# Nanobody variants against a Rhodobacterales fibronectin-binding protein

The starting design is a 117-residue nanobody (VHH) that rests all three of its CDR loops on a fibronectin-binding protein from Rhodobacterales. No experiment stands behind the structures or binding outcomes described here; both are predictions.

Target sequence, possibly one domain of the protein: MIPRLAFATLIATTPAFADISGSYDAQGRNPDGSGYSGTVQIVEANGMVSVDWRVGSQNYSGKGPVNGDVVTVDWGQRDPVVYVIMPDGELHGTWADGAGLEKLTPR

Starting design: QLQLVESGGGLVQAGGSMRLSCAASGSISFPYNGWHRQAPGKQRELVAAITSGGTDYDDSVKGRFTISRDNTKNTVYLQMNSLKVEDTAVYYCARSLNFFPDGDLYWGQGTQVTVSS

Folding the sequences together gives this model.
Amino acid sequence: MIPRLAFATLIATTPAFADISGSYDAQGRNPDGSGYSGTVQIVEANGMVSVDWRVGSQNYSGKGPVNGDVVTVDWGQRDPVVYVIMPDGELHGTWADGAGLEKLTPR
Amino acid sequence: QLQLVESGGGLVQAGGSMRLSCAASGSISFPYNGWHRQAPGKQRELVAAITSGGTDYDDSVKGRFTISRDNTKNTVYLQMNSLKVEDTAVYYCARSLNFFPDGDLYWGQGTQVTVSS
């Protein structure tokens, strides 16, 4: 008599919503190779983020979706800012089609 | 080679209006866009700037000047209303690929604006 396993294998994917809302310190590299630093505020809701940068005296803003660990931010330029959410809560990103870099560290 | 082409300057009566344009060649995006001016005997000064986060104006032009951009034309504009003799200057478009414009700015060649009384 062969026992039957009647288990439904639930792949319980924890919703990987990142609760990435919060304040971040930004360190980045401009396309010309110069460095910059600033602060970033992120608000995430319903799979979308709103991102506000302050870099020096300048402010920038953008919005876009979170898909898994990837955040794609339309900030009014042809190329988005794209972040990968790291296991430690940092966001590592590119902008200007890879010519710019940025790291966000939670405050 | 990226080039900025300014247009729209000239002579105008006090109280009048003028619109400056700065078009960039190609399809390169500029996170930072600004207008500067240099009056005779003065240092070049920022007049207005626009980013995706908003606009910033020198106090002397607030309420009279409006900066705007048209990304489909890769062009930034300066609408100047209620012009004063003190607004007489060479106006320069300045745009940057950088978040912080501490690096190389791309400058237009300048356009003269003369406000007569």

Residues are numbered sequentially along each chain, not by an antibody scheme.

In CDR3, the binder's F99 lies against target residues Y36, W53, V55, Y60, W75 and W95, while its backbone hydrogen-bonds to N30 and Y60. Its neighbours N98 and F100 also touch the target. CDR2, through T51, S52 and G53, runs along the target strand from N59 to S61. In CDR1, S27, S29 and F30 hydrogen-bond to the target loop carrying Q77 and R78, P31 rests on target Y60 and W75, and Y32 meets target Q58. Framework residue N71 bonds to the backbone of target G76.

Each variant makes one change to the binder and is compared with the template, meaning the best design so far.

## 1. G53K

Q: Is the G53K variant predicted to be a poorer binder than the template?

A: Yes, a poorer one, so the starting design remains the template. G53 in CDR2 makes a backbone-to-backbone hydrogen bond with target N59. The lysine variant cannot be placed reliably on the target, so its contacts are unknown. A long side chain plausibly interferes where two backbones come this close.

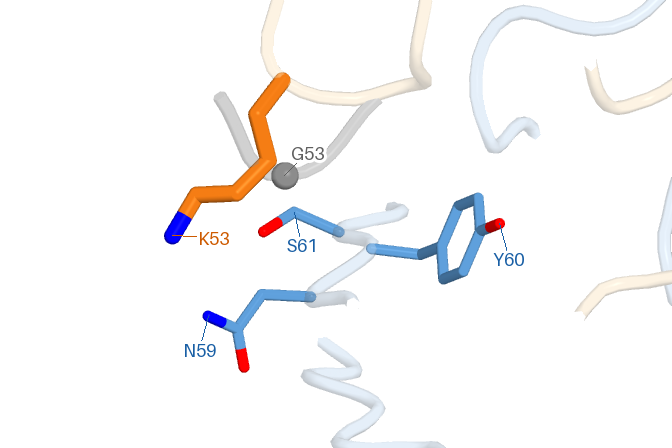
G53K beside target N59, Y60 and S61, with the old side chain in gray, the new one in orange and the target's residues in blue. Only one of the repeated predictions is pictured each time, with dashes for its possible hydrogen bonds; the description keeps to bonds found in a majority of the models.

## 2. T51I

Q: In which direction does T51I push predicted binding?

A: Downward, and the change is dropped. T51 in CDR2 hydrogen-bonds to the backbone of target N59 and leans on Y60. No dependable binding arrangement emerges with isoleucine. It is branched like threonine but larger and has no hydroxyl, so either bulk or lost polarity could be responsible.

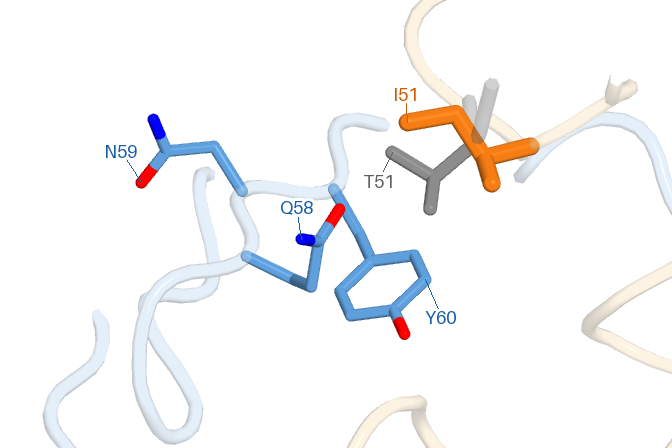
T51I with target Q58, N59 and Y60.

## 3. G53V

Q: Does G53V strengthen or weaken the modelled complex?

A: It weakens it, and the template keeps glycine. The variant's position on the target is uncertain, leaving the fate of the backbone bond to target N59 unknown. Valine branches right beside the main chain and may deny CDR2 a shape or a close approach that glycine allows.

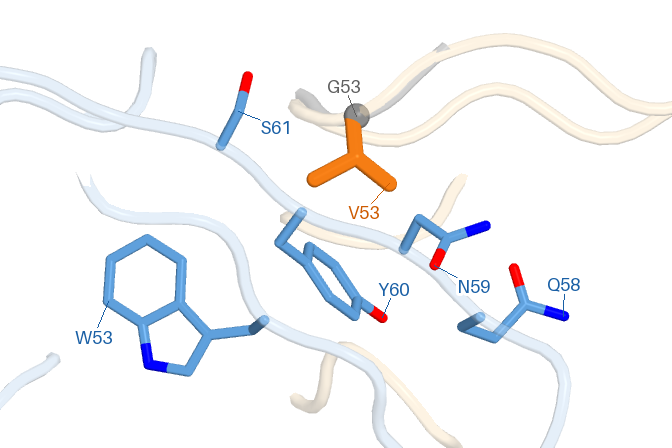
G53V laid onto the template's pose, near target W53, Q58, N59, Y60 and S61.

## 4. L97V

Q: Imagine a binder that differs from the template only by L97V. How would its predicted affinity compare?

A: It is roughly unchanged, and the template stays as it is. L97 in CDR3 only grazes target P31 and W95. Valine settles against that proline, while binder S29 loses its hydrogen bond to the backbone of target R78. The two effects may cancel, or both may be minor.

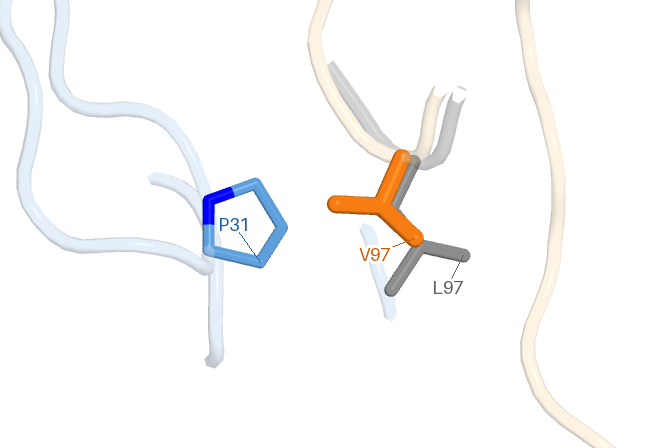
L97V next to target P31.

## 5. G53Q

Q: Is G53Q expected to hurt the interaction with the target?

A: Yes, it likely hurts, and it is not kept. Glycine pairs its backbone with target N59, whereas the glutamine variant finds no convincing placement. Since charged, hydrophobic and neutral polar replacements all fare worse, the difficulty seems to be having a side chain here at all.

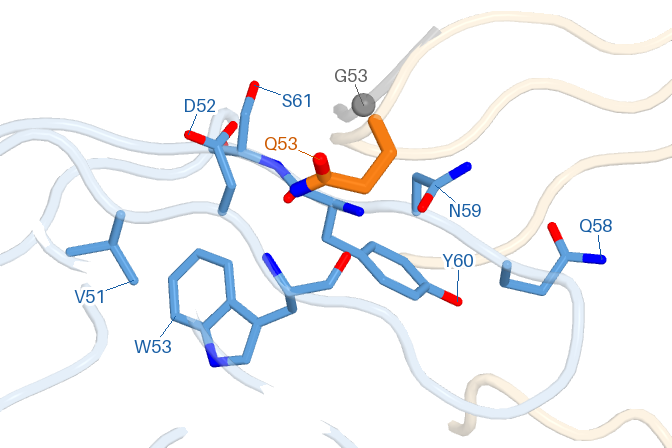
G53Q laid onto the template's pose, with target V51 to W53 and Q58 to S61.

## 6. S52K

Q: Does S52K make the computed binder–target association less stable?

A: Yes, it becomes less stable, so serine stays. S52 in CDR2 bonds through its backbone to target S61 and also hydrogen-bonds to the backbones of S61 and W75, linking a target strand and loop. The lysine variant yields no trustworthy contacts. Its side chain is probably too long for this close polar fit.

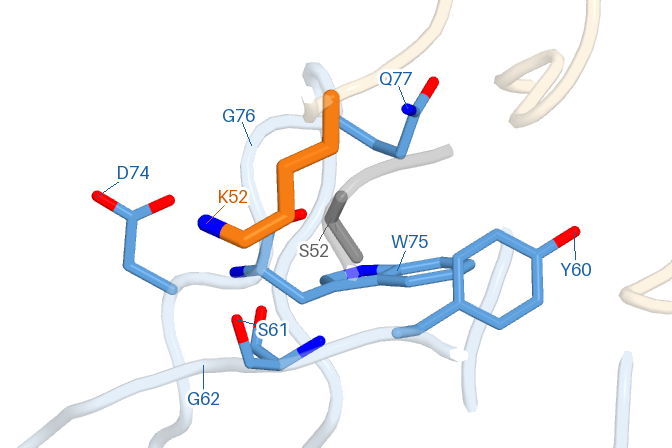
S52K among target Y60 to G62 and D74 to Q77.

## 7. S52G

Q: Is the S52G variant a poorer predicted binder than the template?

A: Yes, it is poorer and is set aside. Serine bonds to target S61 and W75, but how the glycine variant sits is unresolved. With both a longer and a shorter residue doing worse, the position appears to need serine's small hydroxyl-bearing side chain.

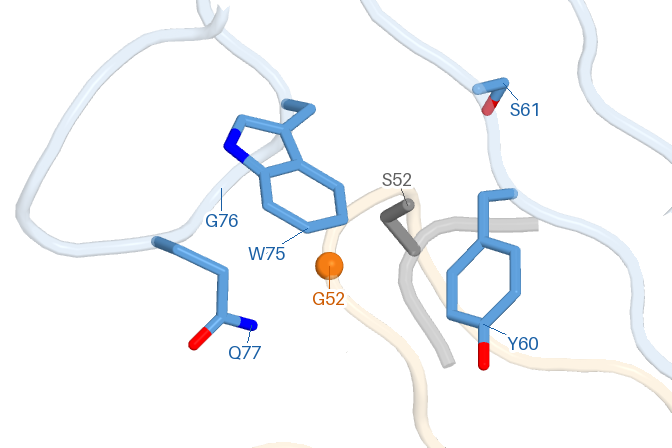
S52G with target Y60, S61, W75, G76 and Q77.

## 8. N98I

Q: Which way does N98I move computed binding?

A: Downward, leaving the template unchanged. N98 in CDR3 lies against target N30 and hydrogen-bonds to D32. The variant has no reliable modelled position, but an isoleucine side chain cannot donate that bond, and a hydrophobic group is probably a poor neighbour for the aspartate.

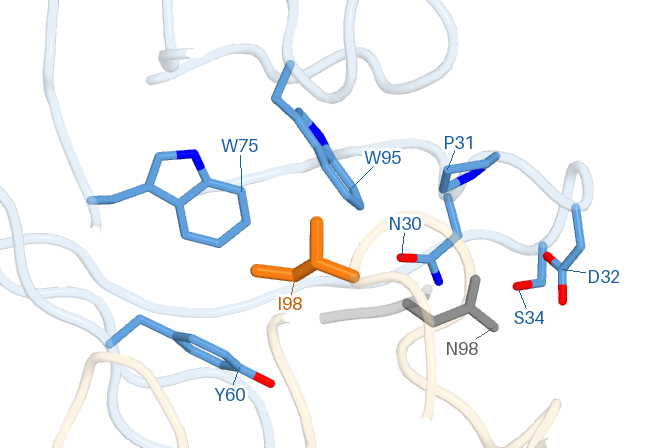
N98I laid onto the template's pose, near target N30, P31, D32, S34 and W95.

## 9. F100N

Q: Is F100N predicted to strengthen or weaken the complex?

A: It strengthens it greatly, and this variant becomes the template. F100 in CDR3 rests on target G56, whereas asparagine hydrogen-bonds to target N30. That residue already meets binder N98 and F99, so a compact amide may extend a polar network that holds CDR3 in place, which a phenyl ring cannot do.

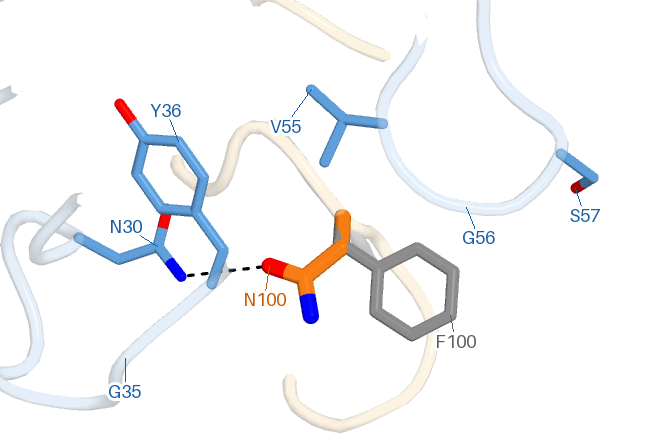
F100N with target N30, Y36, V55 and G56.

## 10. D104G

Q: Suppose the new template is altered only by D104G. How would its predicted affinity compare?

A: It is higher, and D104G is carried forward with F100N. D104 in CDR3 puts a negative charge close to the equally negative target D32, while glycine only brushes that residue. Relief of repulsion is a likely contributor, and glycine's small size or flexibility may also help.

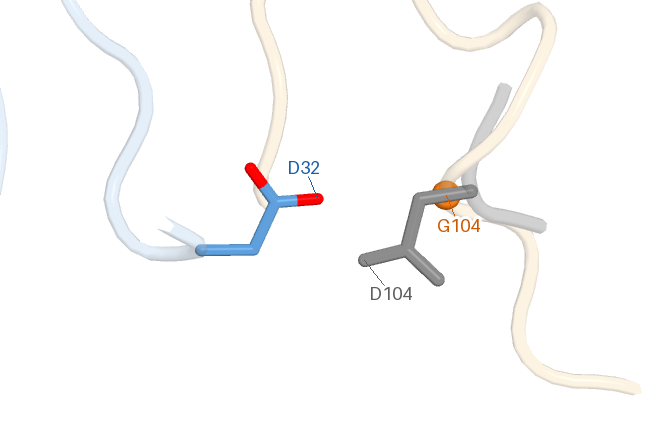
D104G next to target D32.

## 11. N98T

Q: Is N98T likely to harm the modelled interaction?

A: Yes, severely, so asparagine is retained. Threonine still touches target N30 but loses the hydrogen bond to D32. Elsewhere, binder F99 loses contact with target W53 and binder S29 its bond to R78, although binder F30 gains a bond to Q77 and binder P31 a contact with W95. Taken with N98I, this suggests that a donor able to reach target D32 matters.

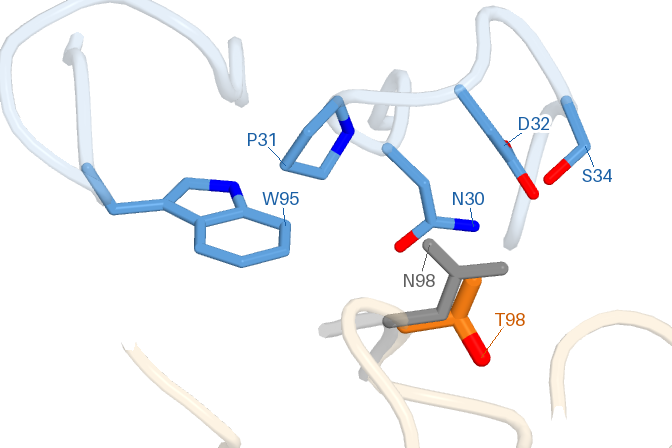
N98T with target N30, P31, D32, S34 and W95.

## 12. Y32R

Q: Does Y32R make the predicted association less stable?

A: Yes, far less stable, and the template keeps tyrosine. Y32 in CDR1 lies against target Q58, and arginine touches both Q58 and Y60. Binder F30, P31 and S52 gain contacts with target Q77, W95 and W75 respectively, while binder S29 loses its bond to R78. These contacts do not explain so large a drop. One possibility is that a charge is costly beside this aromatic surface.

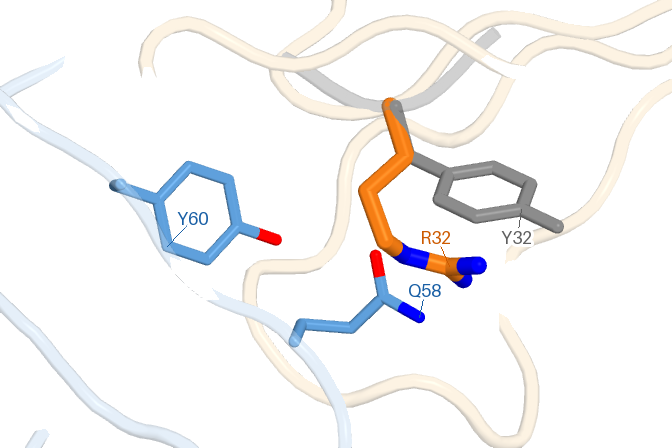
Y32R beside target Q58 and Y60.

## 13. L97A

Q: Is the L97A variant expected to bind more poorly than the template?

A: No, it is a better predicted binder, and L97A joins F100N and D104G in the template. Alanine, like leucine, makes only glancing contact with target P31 and W95, and binder S27 and S29 each lose a hydrogen bond to target R78. The contacts do not account for the gain. Perhaps alanine eases the fit of CDR3 in a way that the larger valine does not.

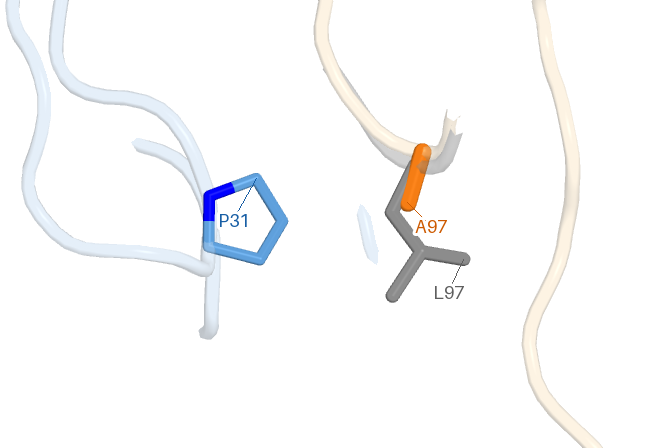
L97A next to target P31.

## 14. G104K

Q: In which direction does G104K push modelled binding?

A: Downward, so glycine stays. Both residues merely skim target D32, and lysine forms no salt bridge with it despite the opposite charge. Glycine outperforms both aspartate and lysine, which suggests that size or backbone freedom counts here as well as charge.

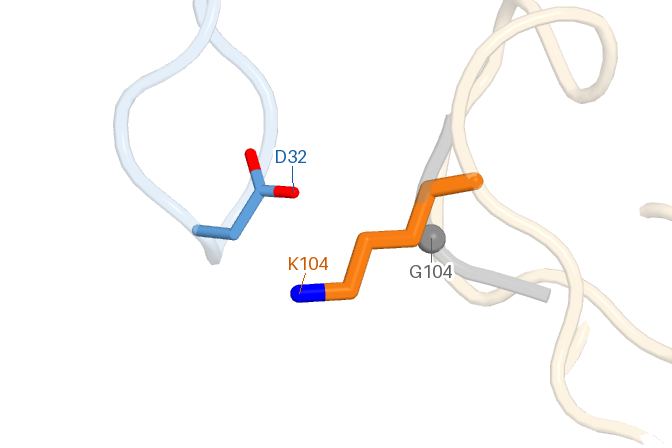
G104K next to target D32.

## 15. G53T

Q: Does G53T strengthen or weaken the computed complex?

A: It weakens it sharply and is discarded. Threonine still hydrogen-bonds to the backbone of target N59 and adds contact with Y60 and S61. However, binder S52 loses its backbone bond to target S61, and binder P31 loses a contact with target Q77. Making room for a side chain seems to disturb neighbouring contacts, in keeping with the other changes at this position.

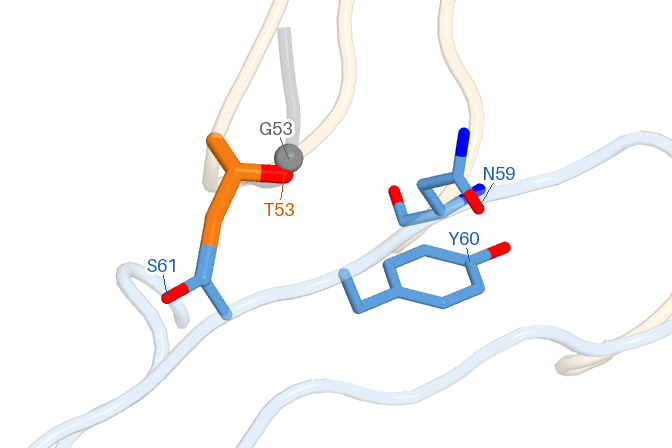
G53T with target N59, Y60 and S61.

## 16. N100F

Q: Picture the template with N100F as its only change. How would its expected affinity compare?

A: It is much lower, and N100 is kept. In the template, asparagine hydrogen-bonds to target N30 and rests on Y36. Phenylalanine lies against target V55 and G56 instead, and binder P101 loses contact with target Q58. This reversal shows that the predicted preference for asparagine persists alongside A97 and G104.

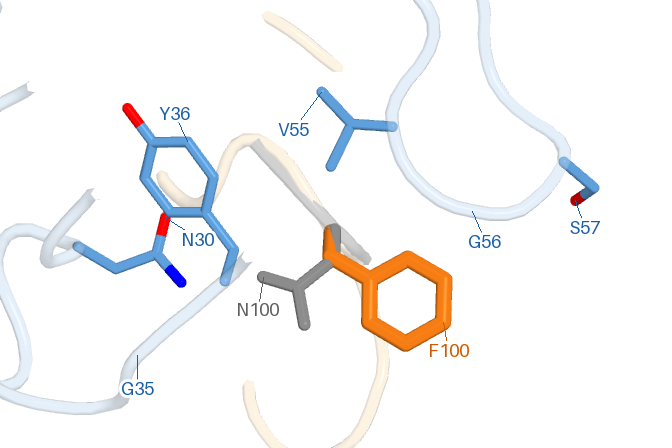
N100F with target N30, Y36, V55 and G56.

## 17. P31V

Q: Should P31V be expected to hurt the interaction?

A: No, it probably stays about the same, and the template keeps proline. Either residue at this CDR1 position touches target Y60, W75 and Q77. Binder S29 gains a hydrogen bond to target Q77, while binder S52 trades a bond each to target S61 and W75 for packing against W75. A compact nonpolar side chain appears sufficient here.

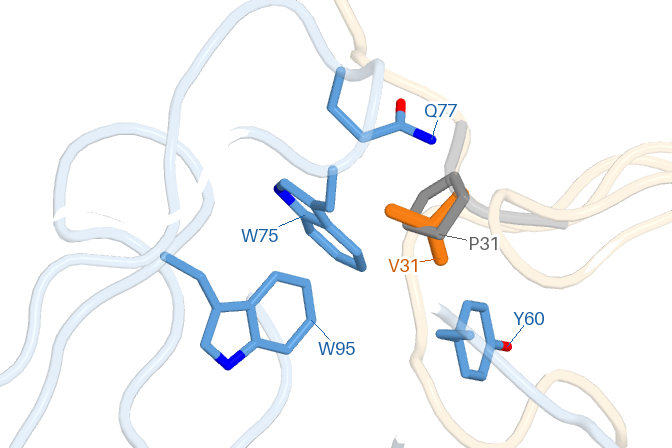
P31V among target Y60, W75, Q77 and W95.

## 18. T51Q

Q: Does T51Q make the modelled association less stable?

A: Yes, much less stable, so threonine remains. Glutamine keeps the bond to the backbone of target N59 and the contact with Y60, and also reaches Q58. Target Q77 loses contact with binder P31 and gains it with binder N71. These shifts do not clearly explain the size of the loss, but together with T51I they suggest that larger residues fit poorly here.

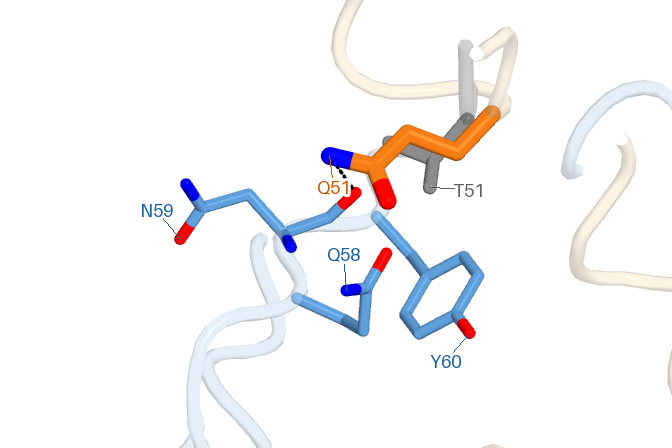
T51Q with target Q58, N59 and Y60.

## The best design

The best design is variant 13, which carries L97A, F100N and D104G, all in CDR3. It is predicted to bind far better than the starting design, and its interface is modelled with confidence.

Final sequence: QLQLVESGGGLVQAGGSMRLSCAASGSISFPYNGWHRQAPGKQRELVAAITSGGTDYDDSVKGRFTISRDNTKNTVYLQMNSLKVEDTAVYYCARSANFNPDGGLYWGQGTQVTVSS

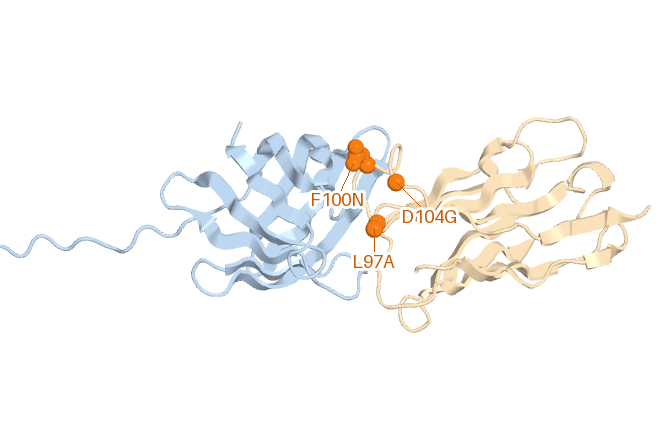
The whole final complex, with the target in pale blue, the binder in pale orange and the side chains that differ from the start as orange spheres.

## What this target wants from a binder

The predictions favor a CDR3 that sets an aromatic ring between two small amides. Binder F99 occupies the target's largely aromatic patch, although its importance is inferred from contacts alone because no variant changes it. N98 bonds to target D32 and N100 to target N30. Isoleucine or threonine at 98 and phenylalanine at 100 all lower predicted binding. Small residues do best at the margins of this loop, with alanine at 97 and glycine, in preference to aspartate or lysine, at 104.

Along the target strand from N59 to S61, the predictions favor short hydroxyl side chains at binder positions 51 and 52 and glycine at 53. In CDR1, they accept proline or valine at 31 and strongly prefer tyrosine to arginine at 32. Above all, they argue against adding bulk to CDR2 and against giving up the hydrogen bonds on either side of F99, even when a replacement touches more of the target.